# Designing a minibinder against the YedYZ catalytic subunit

The target is the molybdopterin-dependent catalytic subunit of the DMSO/TMAO reductase YedYZ, from Actinomycetes.

Target sequence: MKLNTSVTHRLSALGIAFAACVTLSGAAQAPAAANNAVAGATVASGRDVGERVTLLVDGAVNQPGQLSVADLARLPRQRVTVTFQSGSGSQTHTYTGPLLVDVLDKVQPRFDPAVKNDKLRHVVTATGSDGYRAAVAWGEIDADFEAKSVLVALTEDGRPAADGRPRLVVPGDLHGGRYVSGLVQLHLDAAGD

Starting binder sequence: MRPELTYRKGDYTLERYPDAFFLFDKDDNILYELDSEDASDVEAEDLEAVADELLRRFEEERA

Predicted structure:
């Protein structure tokens, strides 16, 4: 009887099974890649908001609607590190989220082609859950003009806000007054009517 | 955009993109975004372990 056919096959499977048994046993450590991935996730802020968070996007658009955080997360995204002044001093943060212009494009802005540069007459009003508002002119975010990378930020330093709501981020602003927190609405309208 | 990798654990969803890695809760809100440098080696076979560890930490914080 060849010991080779039973024992060696099982020793080869046992060599693979030693690795697999280490990974399959209830006491086995997670793979190194998984451990590395969660190393920085010692966060105390893991929270269930308890409801679907949505952002209303409306005004001069053909498809007004409520966008969930997941809808926003699946848009093309940017990661930016910005510094701005606030009442509590200088703030430096890394934000991740879609461009404001890409969020608005999802709802199809309605500009009048009979009006020369009609989009340049338009303003986006961002409203926070506490009623705070700030405005961004379309020309600030348009690729043919200023092309400022204004974000609807979903995370700050790798973490969502406590209310799970997005924040407006305006790179290049010296002060943080346009960084509207708790976003509930983006409203596109023509200015000066 | 569509995720490169997706893993579900109960009502929670882990999604990997080329430039981001999110854990969503049952209401499609972001619970965590993983650091892309720390997560650079994650493959499909690692997703369960990543999700299990994040959810374990989340449950410990709620306890």
């Amino acid at each position: 009887m060849k010991l080779n056919t039973s024992v060696t096959h099982r020793l080869s499977a046992l060599g693979i099974a030693f690795a697999a048994c280490v990974t399959l046993s209830g006491a086995a450590q997670a793979p190194a890649a998984a451990n590395n991935a969660v190393a920085g996730a010692t966060v105390a802020s893991g929270r269930d908001v308890g409801e679907r968070v949505t952002l209303l996007v409306d005004g001069a658009v053909n498809q007004p609607g409520q966008l969930s955080v997941a809808d926003l997360a699946r848009l093309p995204r940017q990661r930016v590190t910005v510094t701005f002044q606030s009442g509590s001093g200088s703030q430096t943060h890394t934000y991740t989220g879609p461009l404001l212009v890409d969020v608005l494009d999802k709802v199809q802005p309605r500009f009048d082609p009979a009006v020369k540069n009609d989009k340049l007459r338009h303003v986006v009003t961002a409203t926070g859950s506490d009623g705070y508002r700030a405005a961004v002119a379309w020309g600030e975010i348009d690729a043919d003009f200023e092309a400022k990378s204004v974000l609807v930020a979903l995370t700050e330093d790798g973490r969502p806000a406590a209310d799970g709501r997005p924040r407006l981020v305006v790179p290049g602003d010296l002060h943080g007054g346009r960084y509207v927190s708790g976003l509930v609405q983006l409203h596109l309208d023509a200015a000066g009517d | 955009m569509r995720p490169e990798l997706t893993y579900r654990k109960g009502d929670y969803t882990l999604e990997r993109y080329p430039d981001a890695f999110f854990l969503f809760d049952k209401d499609d809100n972001i619970l965590y975004e993983l650091d892309s440098e720390d997560a650079s080696d994650v493959e499909a076979e690692d997703l369960e372990a990543v999700a299990d560890e994040l959810l374990r930490r989340f449950e410990e914080e709620r306890a």

All structures and binding effects described here are computed predictions, not laboratory measurements.

## D27F, I30M and F58Y

Do D27F, I30M and F58Y render the binder less effective at binding the target? No, it is predicted to be more effective, and this variant becomes the current lead.

The binder's loop residue D27 lies near the target's D48, a like charge. F27 removes that pairing and rests against the target's G50, E51 and R52. M30, in the same binder loop, keeps contact with the target's L154 and P160, while the hydroxyl of helical Y58 allows hydrogen bonds to the target's D48 and G46 backbone. The binder also repositions, gaining salt bridges to the target's R77 and R79, so no single change can take the credit.

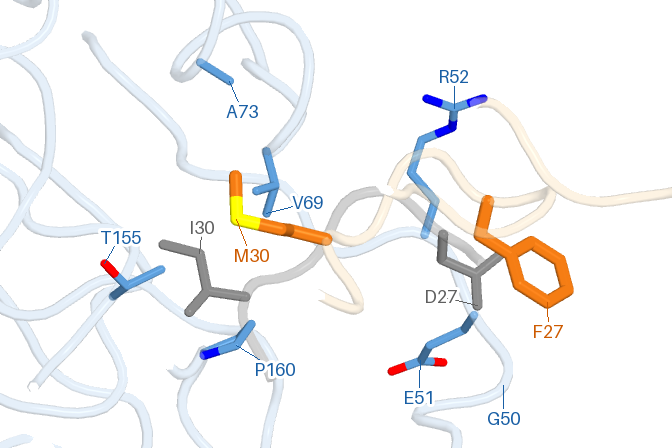
D27F and I30M near the target's G50, E51, R52 and P160, with old side chains gray, new ones orange and target residues blue. Throughout, dashed lines are the polar contacts of just the one model drawn; the description keeps to bonds found in a majority of the models.

## F22I

If the binder carried F22I, would its binding get stronger? Yes, it is expected to, and I22 joins the current lead.

On the binder's third strand, F22 lies against the target's A73 and R77, which the smaller isoleucine only grazes. The target's T155 gains contact with binder M30 but loses its hydrogen bond to binder E33. These contacts do not clearly explain the gain.

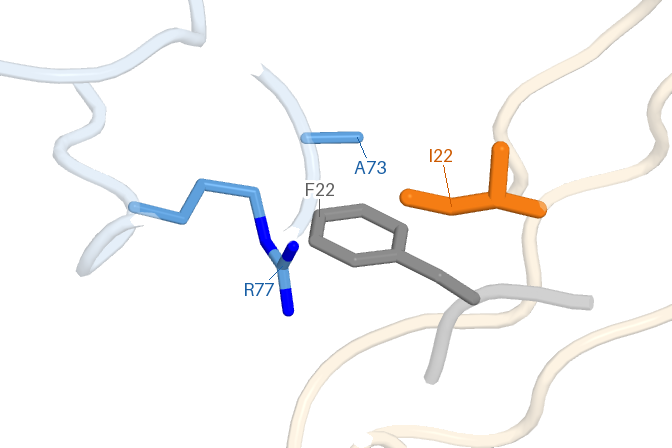
F22I beside the target's A73 and R77.

## M1K, P3K and Y58Q

Does the M1K, P3K and Y58Q variant hold on to the target more tightly? Seemingly not; its modelled grip loosens, and the current lead stays.

At the binder's N-terminus, K1 moves a backbone hydrogen bond from the target's R74 to R77, and K3 brings a positive charge close to R74. Q58 loses the tyrosine's hydrogen bond to the target's D48. Repulsion and the lost bond could both contribute.

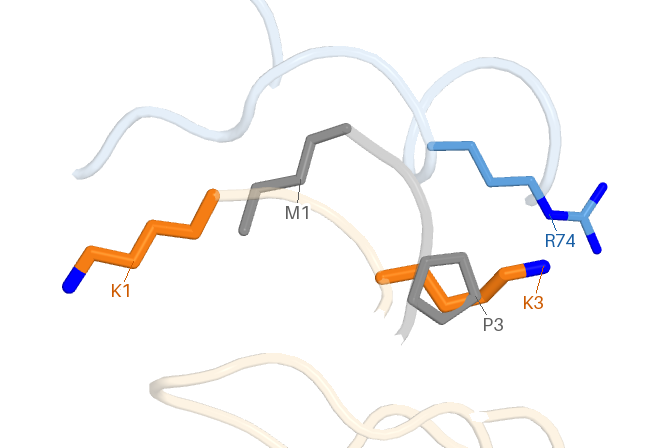
M1K and P3K near the target's R74, with the old binder overlaid on the new pose.

## Y17W, F24V and R56Y

Do Y17W, F24V and R56Y confer improved recognition of the target? No, predicted recognition worsens sharply.

No reliable placement emerges for this variant, so only the old contacts offer clues. On the binder's strands, Y17 meets the target's R77 and F24 covers its helical A70 and A73; binder R56 has no regular partner. Tryptophan may crowd its site, or valine may be too short to cover the alanines.

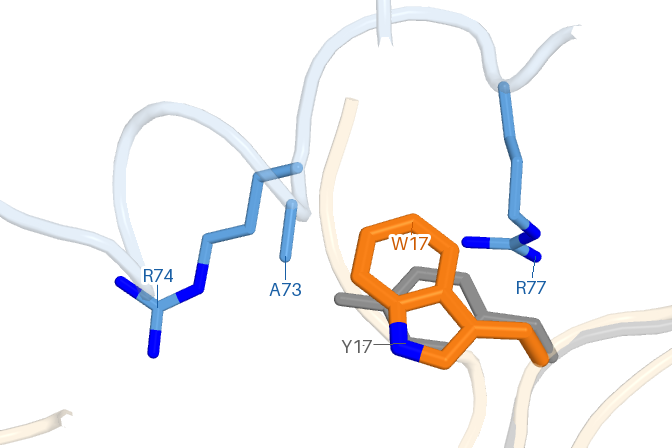
Y17W overlaid on the earlier pose, near the target's A73, R74 and R77.

## P3Q and E33T

Do P3Q and E33T render the binder less effective? Yes, far less effective in the prediction, which cannot settle on a bound arrangement.

In the current lead, binder P3 only brushes the target's R74, while E33, on the fourth strand, hydrogen-bonds to the target's T96 and touches T155. Threonine removes both reach and negative charge near the target's arginines. That may matter, although losing the rigid proline could too.

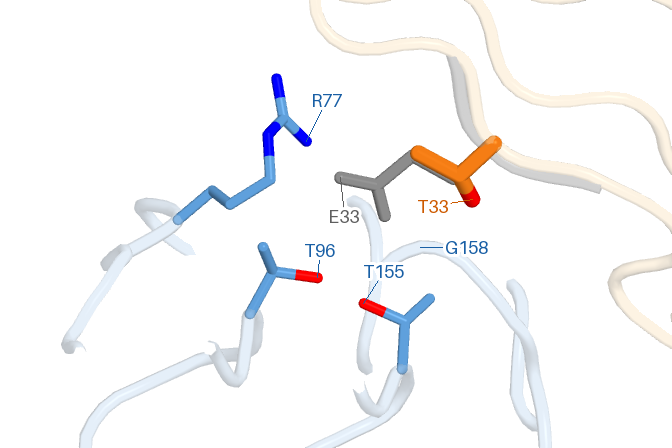
E33T overlaid on the earlier pose, near the target's R77, T96 and T155.

## F24A, F27L and R57I

If the binder carried F24A, F27L and R57I, would its binding get stronger? No, it is predicted to weaken greatly.

Binder A24 no longer reaches the target's A70 and A73, and nearby binder D28 loses its backbone hydrogen bond to A70. L27 keeps much of the phenylalanine's contact, while helical I57 gives up only a faint touch on the target's G15. Removing the ring at position 24 is the likeliest cause.

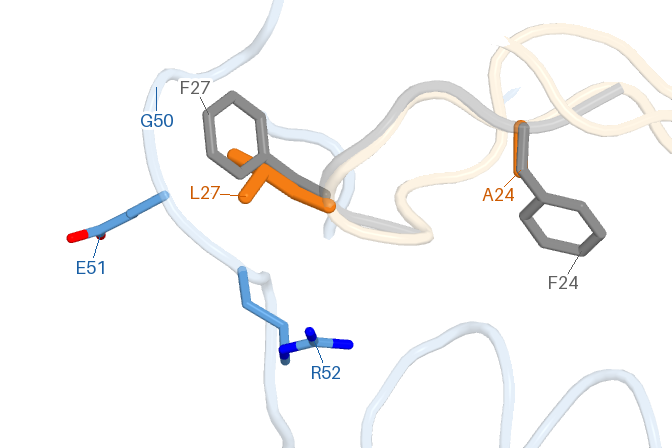
F27L and F24A, with the target's G50, E51 and R52 and the old binder overlaid on the new pose.

## I22L, F24L and E33D

Does the I22L, F24L and E33D variant hold on more tightly? Seemingly not; its computed grip loosens a great deal.

Binder L22 makes the same glancing contacts as isoleucine. D33 exchanges a hydrogen bond to the target's T96 for a salt bridge with R77. L24 loses the target's A73 and scarcely reaches A70, suggesting that leucine cannot replace the broad aromatic face, though its effect is not isolated.

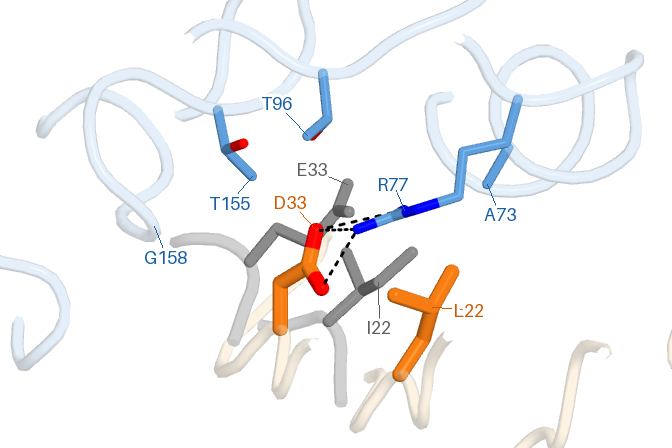
E33D and I22L near the target's A73, R77, T96 and T155.

## F27L, E61D and R62L

Do F27L, E61D and R62L confer improved recognition? No; predicted recognition is essentially unaffected, and the current lead is kept.

Binder L27 preserves the contacts with the target's G50, E51 and R52, including a backbone hydrogen bond. At the end of the binder's second helix, D61 retains the salt bridge to the target's R159, and L62 removes a positive charge near its R47. Position 27 appears to tolerate another sizeable hydrophobic residue.

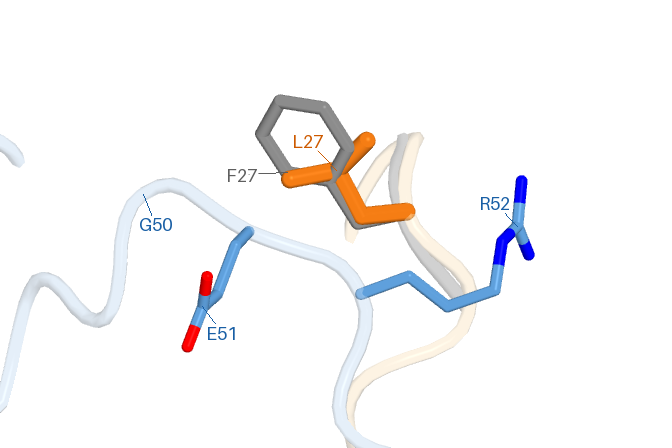
F27L beside the target's G50, E51 and R52, with the old binder overlaid on the new pose.

## E33N, D35E and R62Q

Do E33N, D35E and R62Q render the binder less effective? Yes, much less effective as modelled, with no dependable complex to inspect.

On the binder's fourth strand, N33 removes a negative charge, and E35 lengthens the side chain that forms a salt bridge with the target's R79. Q62 should ease repulsion from the target's R47, so disturbance of the acidic strand is the more plausible explanation.

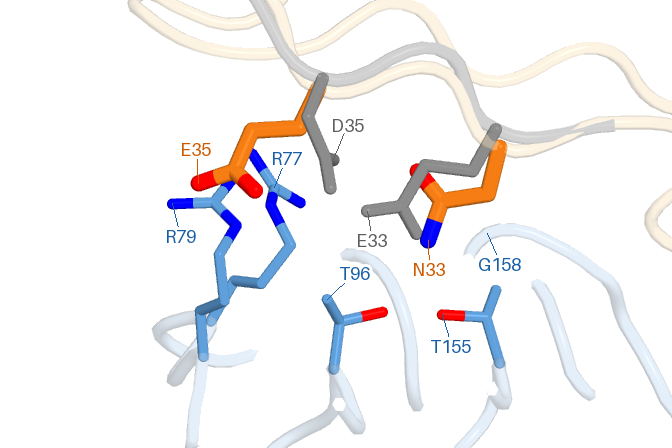
D35E and E33N overlaid on the earlier pose, near the target's R77, R79, T96 and T155.

## F24L, D25E and D28F

If the binder carried F24L, D25E and D28F, would its binding get stronger? No, it is expected to become far weaker, and its position on the target is uncertain.

Binder D25 has no lasting partner, but D28, in the same loop, forms a salt bridge with the target's R52 and a backbone hydrogen bond with A70. Phenylalanine cannot make that salt bridge, and the simultaneous loss of the F24 ring may compound the damage.

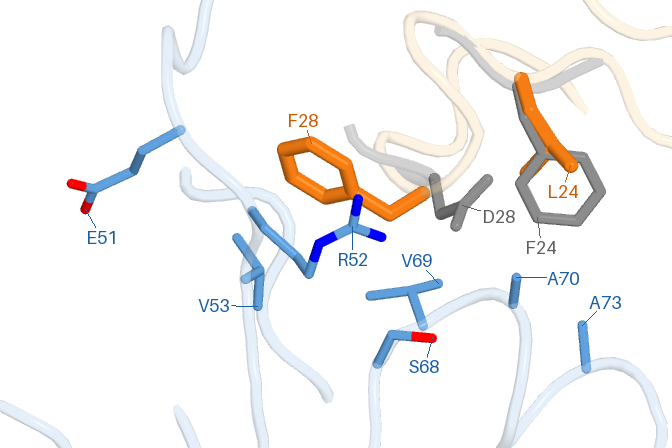
D28F and F24L overlaid on the earlier pose, near the target's R52, A70 and A73.

## D19E, F27L and D28P

Does the D19E, F27L and D28P variant hold on more tightly? Seemingly not; its predicted grip is much looser.

Binder P28 stays against the target's R52 and A70 but loses both the salt bridge and the backbone hydrogen bond, as proline has neither a charge nor an amide hydrogen. In another binder loop, E19 loses the aspartate's salt bridge to the target's R77. L27 slips off the target's E51, but leucine was tolerated earlier, so the lost polar bonds are stronger suspects.

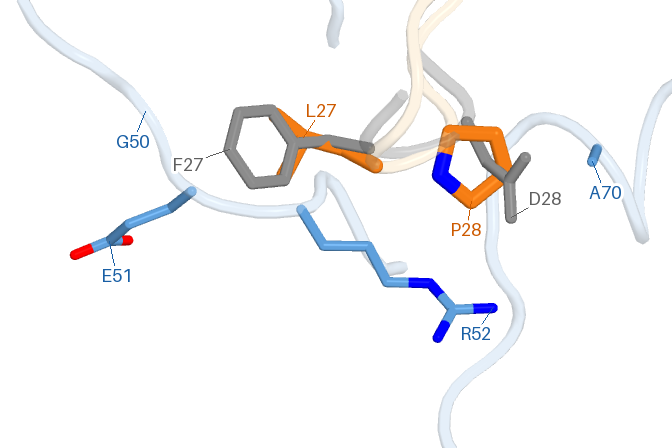
F27L and D28P near the target's G50, E51, R52 and A70, with the old binder overlaid on the new pose.

## F24L, M30L and E61N

Do F24L, M30L and E61N confer improved recognition? No, computed recognition worsens greatly.

Binder L24 keeps the target's A70 but loses A73. Branched L30 touches the target's L154 without matching methionine's reach to T155 and P160. N61 turns the salt bridge with the target's R159 into a hydrogen bond. Thinner hydrophobic contact probably contributes, consistent with the other F24 replacements.

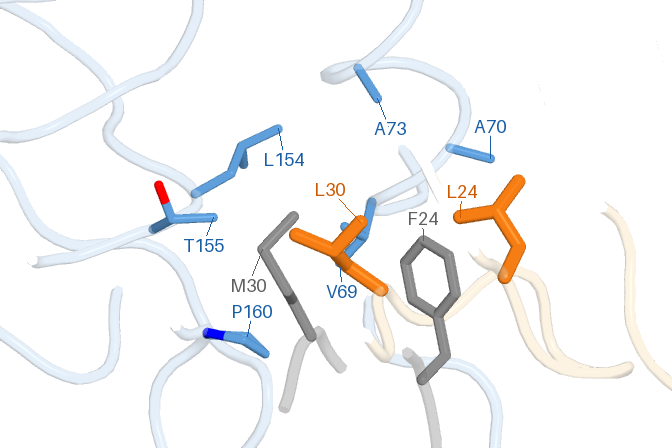
M30L and F24L near the target's A70, A73, L154, T155 and P160.

## E45S

Does E45S render the binder less effective? No; it is predicted to be about equally effective, and the change is not carried forward.

Neither glutamate nor serine at this position in the binder's second helix consistently contacts the target, which probably explains the indifference.

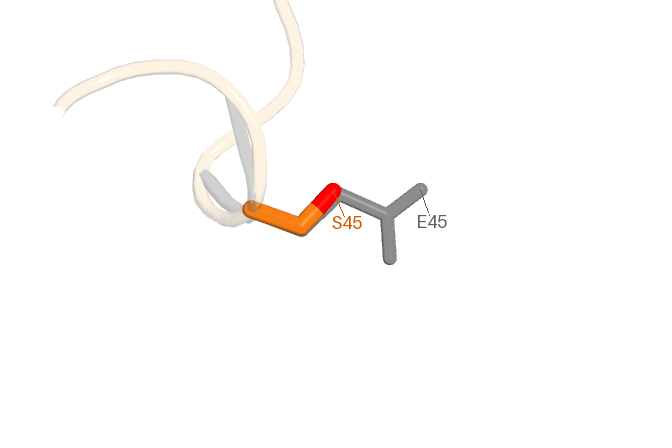
E45S with the old binder overlaid on the new pose and no target residue close enough to draw.

## I22K, N29G and L34P

If the binder carried I22K, N29G and L34P, would its binding get stronger? No, it is predicted to weaken drastically, leaving no trustworthy model of the complex.

Glycine removes the binder's N29 side chain, which hydrogen-bonds to the target backbone at E51 and V53. K22 introduces a positive charge near the target's R77. Binder L34 has no regular target contact, but proline could disrupt its strand. Any of these might be responsible.

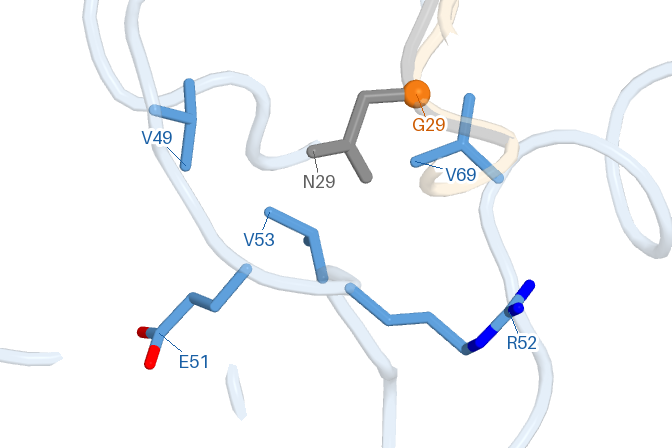
N29G overlaid on the earlier pose, near the target's E51, R52 and V53.

## F21L, E33D and E59R

Does the F21L, E33D and E59R variant hold on more tightly? Seemingly yes, according to the prediction, and it becomes the current lead.

Binder D33 again trades the hydrogen bond to the target's T96 for a salt bridge with R77, while keeping contact with T155. L21, on the third strand, just reaches the target's L14, and helical R59 has no stable partner. Binder D38 and E43 gain contacts with the target's A13 and R10, respectively. The credit cannot be divided, but E33D is evidently tolerable here, which points toward F24L or I22L in its earlier combination.

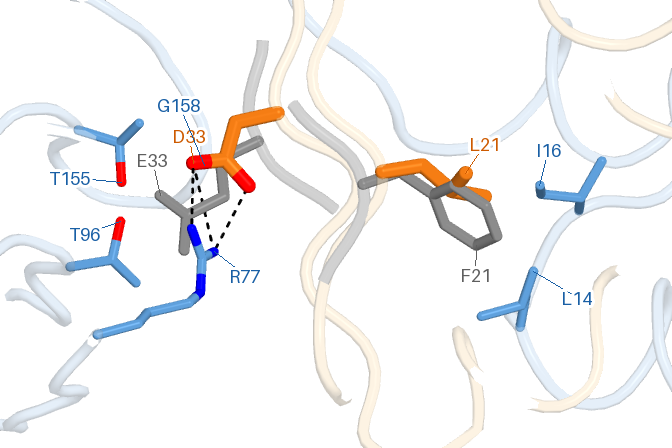
E33D and F21L near the target's L14, R77, T96 and T155.

## F27D

Does F27D confer improved recognition? No, predicted recognition worsens sharply, and F27 stays.

Restoring the original aspartate shifts the binder and leaves only a faint touch on the target's R52. The contacts with its G50 and E51 and the backbone hydrogen bond disappear. This lone change shows that position 27 matters. Since leucine was tolerated, the need is probably for hydrophobic bulk, with negative charge poorly suited near the target's D48 and E51.

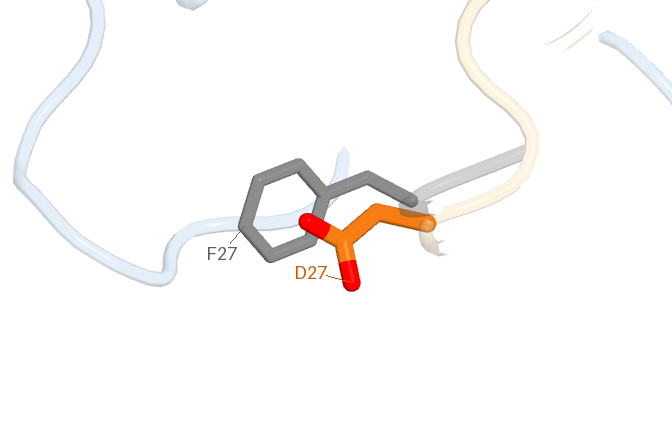
F27D with the old binder overlaid on the new pose and no target residue close enough to draw.

## A51L and E61A

Do A51L and E61A render the binder less effective? No, it is modelled as more effective, and both changes are kept.

Both lie in the binder's second helix. Position 51 makes no consistent target contact before or after. E61 no longer holds the target's R159 in the current lead, and A61 merely skims it. Binder Y58 regains its hydrogen bond to the target's D48. Leucine and alanine both suit helices and may steady this one, but the contacts leave the cause open.

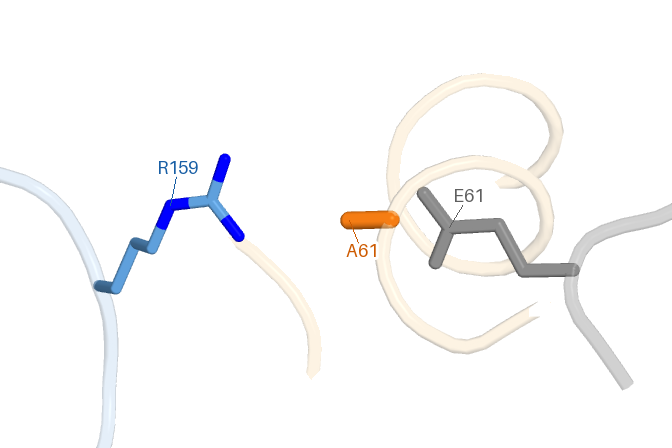
E61A near the target's R159, with the old binder overlaid on the new pose.

## The final design

The best design overall carries F21L, F22I, D27F, I30M, E33D, A51L, F58Y, E59R and E61A. It is predicted to bind far better than the starting binder, with a confidently modelled interface.

Final binder sequence: MRPELTYRKGDYTLERYPDALILFDKFDNMLYDLDSEDASDVEAEDLEAVLDELLRRYREARA

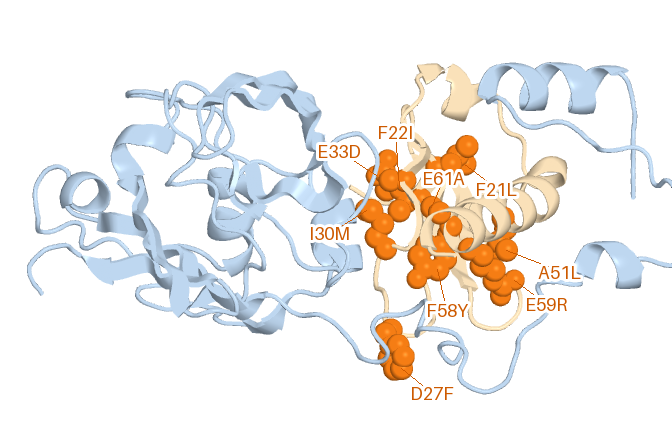
The whole final complex, with the target pale blue, the binder pale orange and side chains that differ from the start as orange spheres.

## What this target wants

The predictions favor a hydrophobic core of contacts supported by acidic side chains. Binder F24 covers the target's A70 and A73, and every variant replacing it fares much worse, though always with other changes. Position 27 favors a large hydrophobic residue against the target's G50 to R52, the best-isolated lesson. Binder M30 reaches the target's L154, T155 and P160.

Around them, the predictions favor keeping binder D28 for the target's R52 and A70, N29 for the backbone at E51 and V53, and Y58 for D48. Binder E15, D19, D33 and D35 complement the target's R74, R77 and R79, with aspartate or glutamate workable at position 33. Isoleucine is preferred to phenylalanine at binder position 22, for unclear reasons.

The clearest thing to avoid is aspartate at binder position 27. Combined changes also argue, less directly, against shrinking F24, replacing D28 or N29, neutralizing position 33, putting proline in the fourth strand and placing lysine near the target's arginines.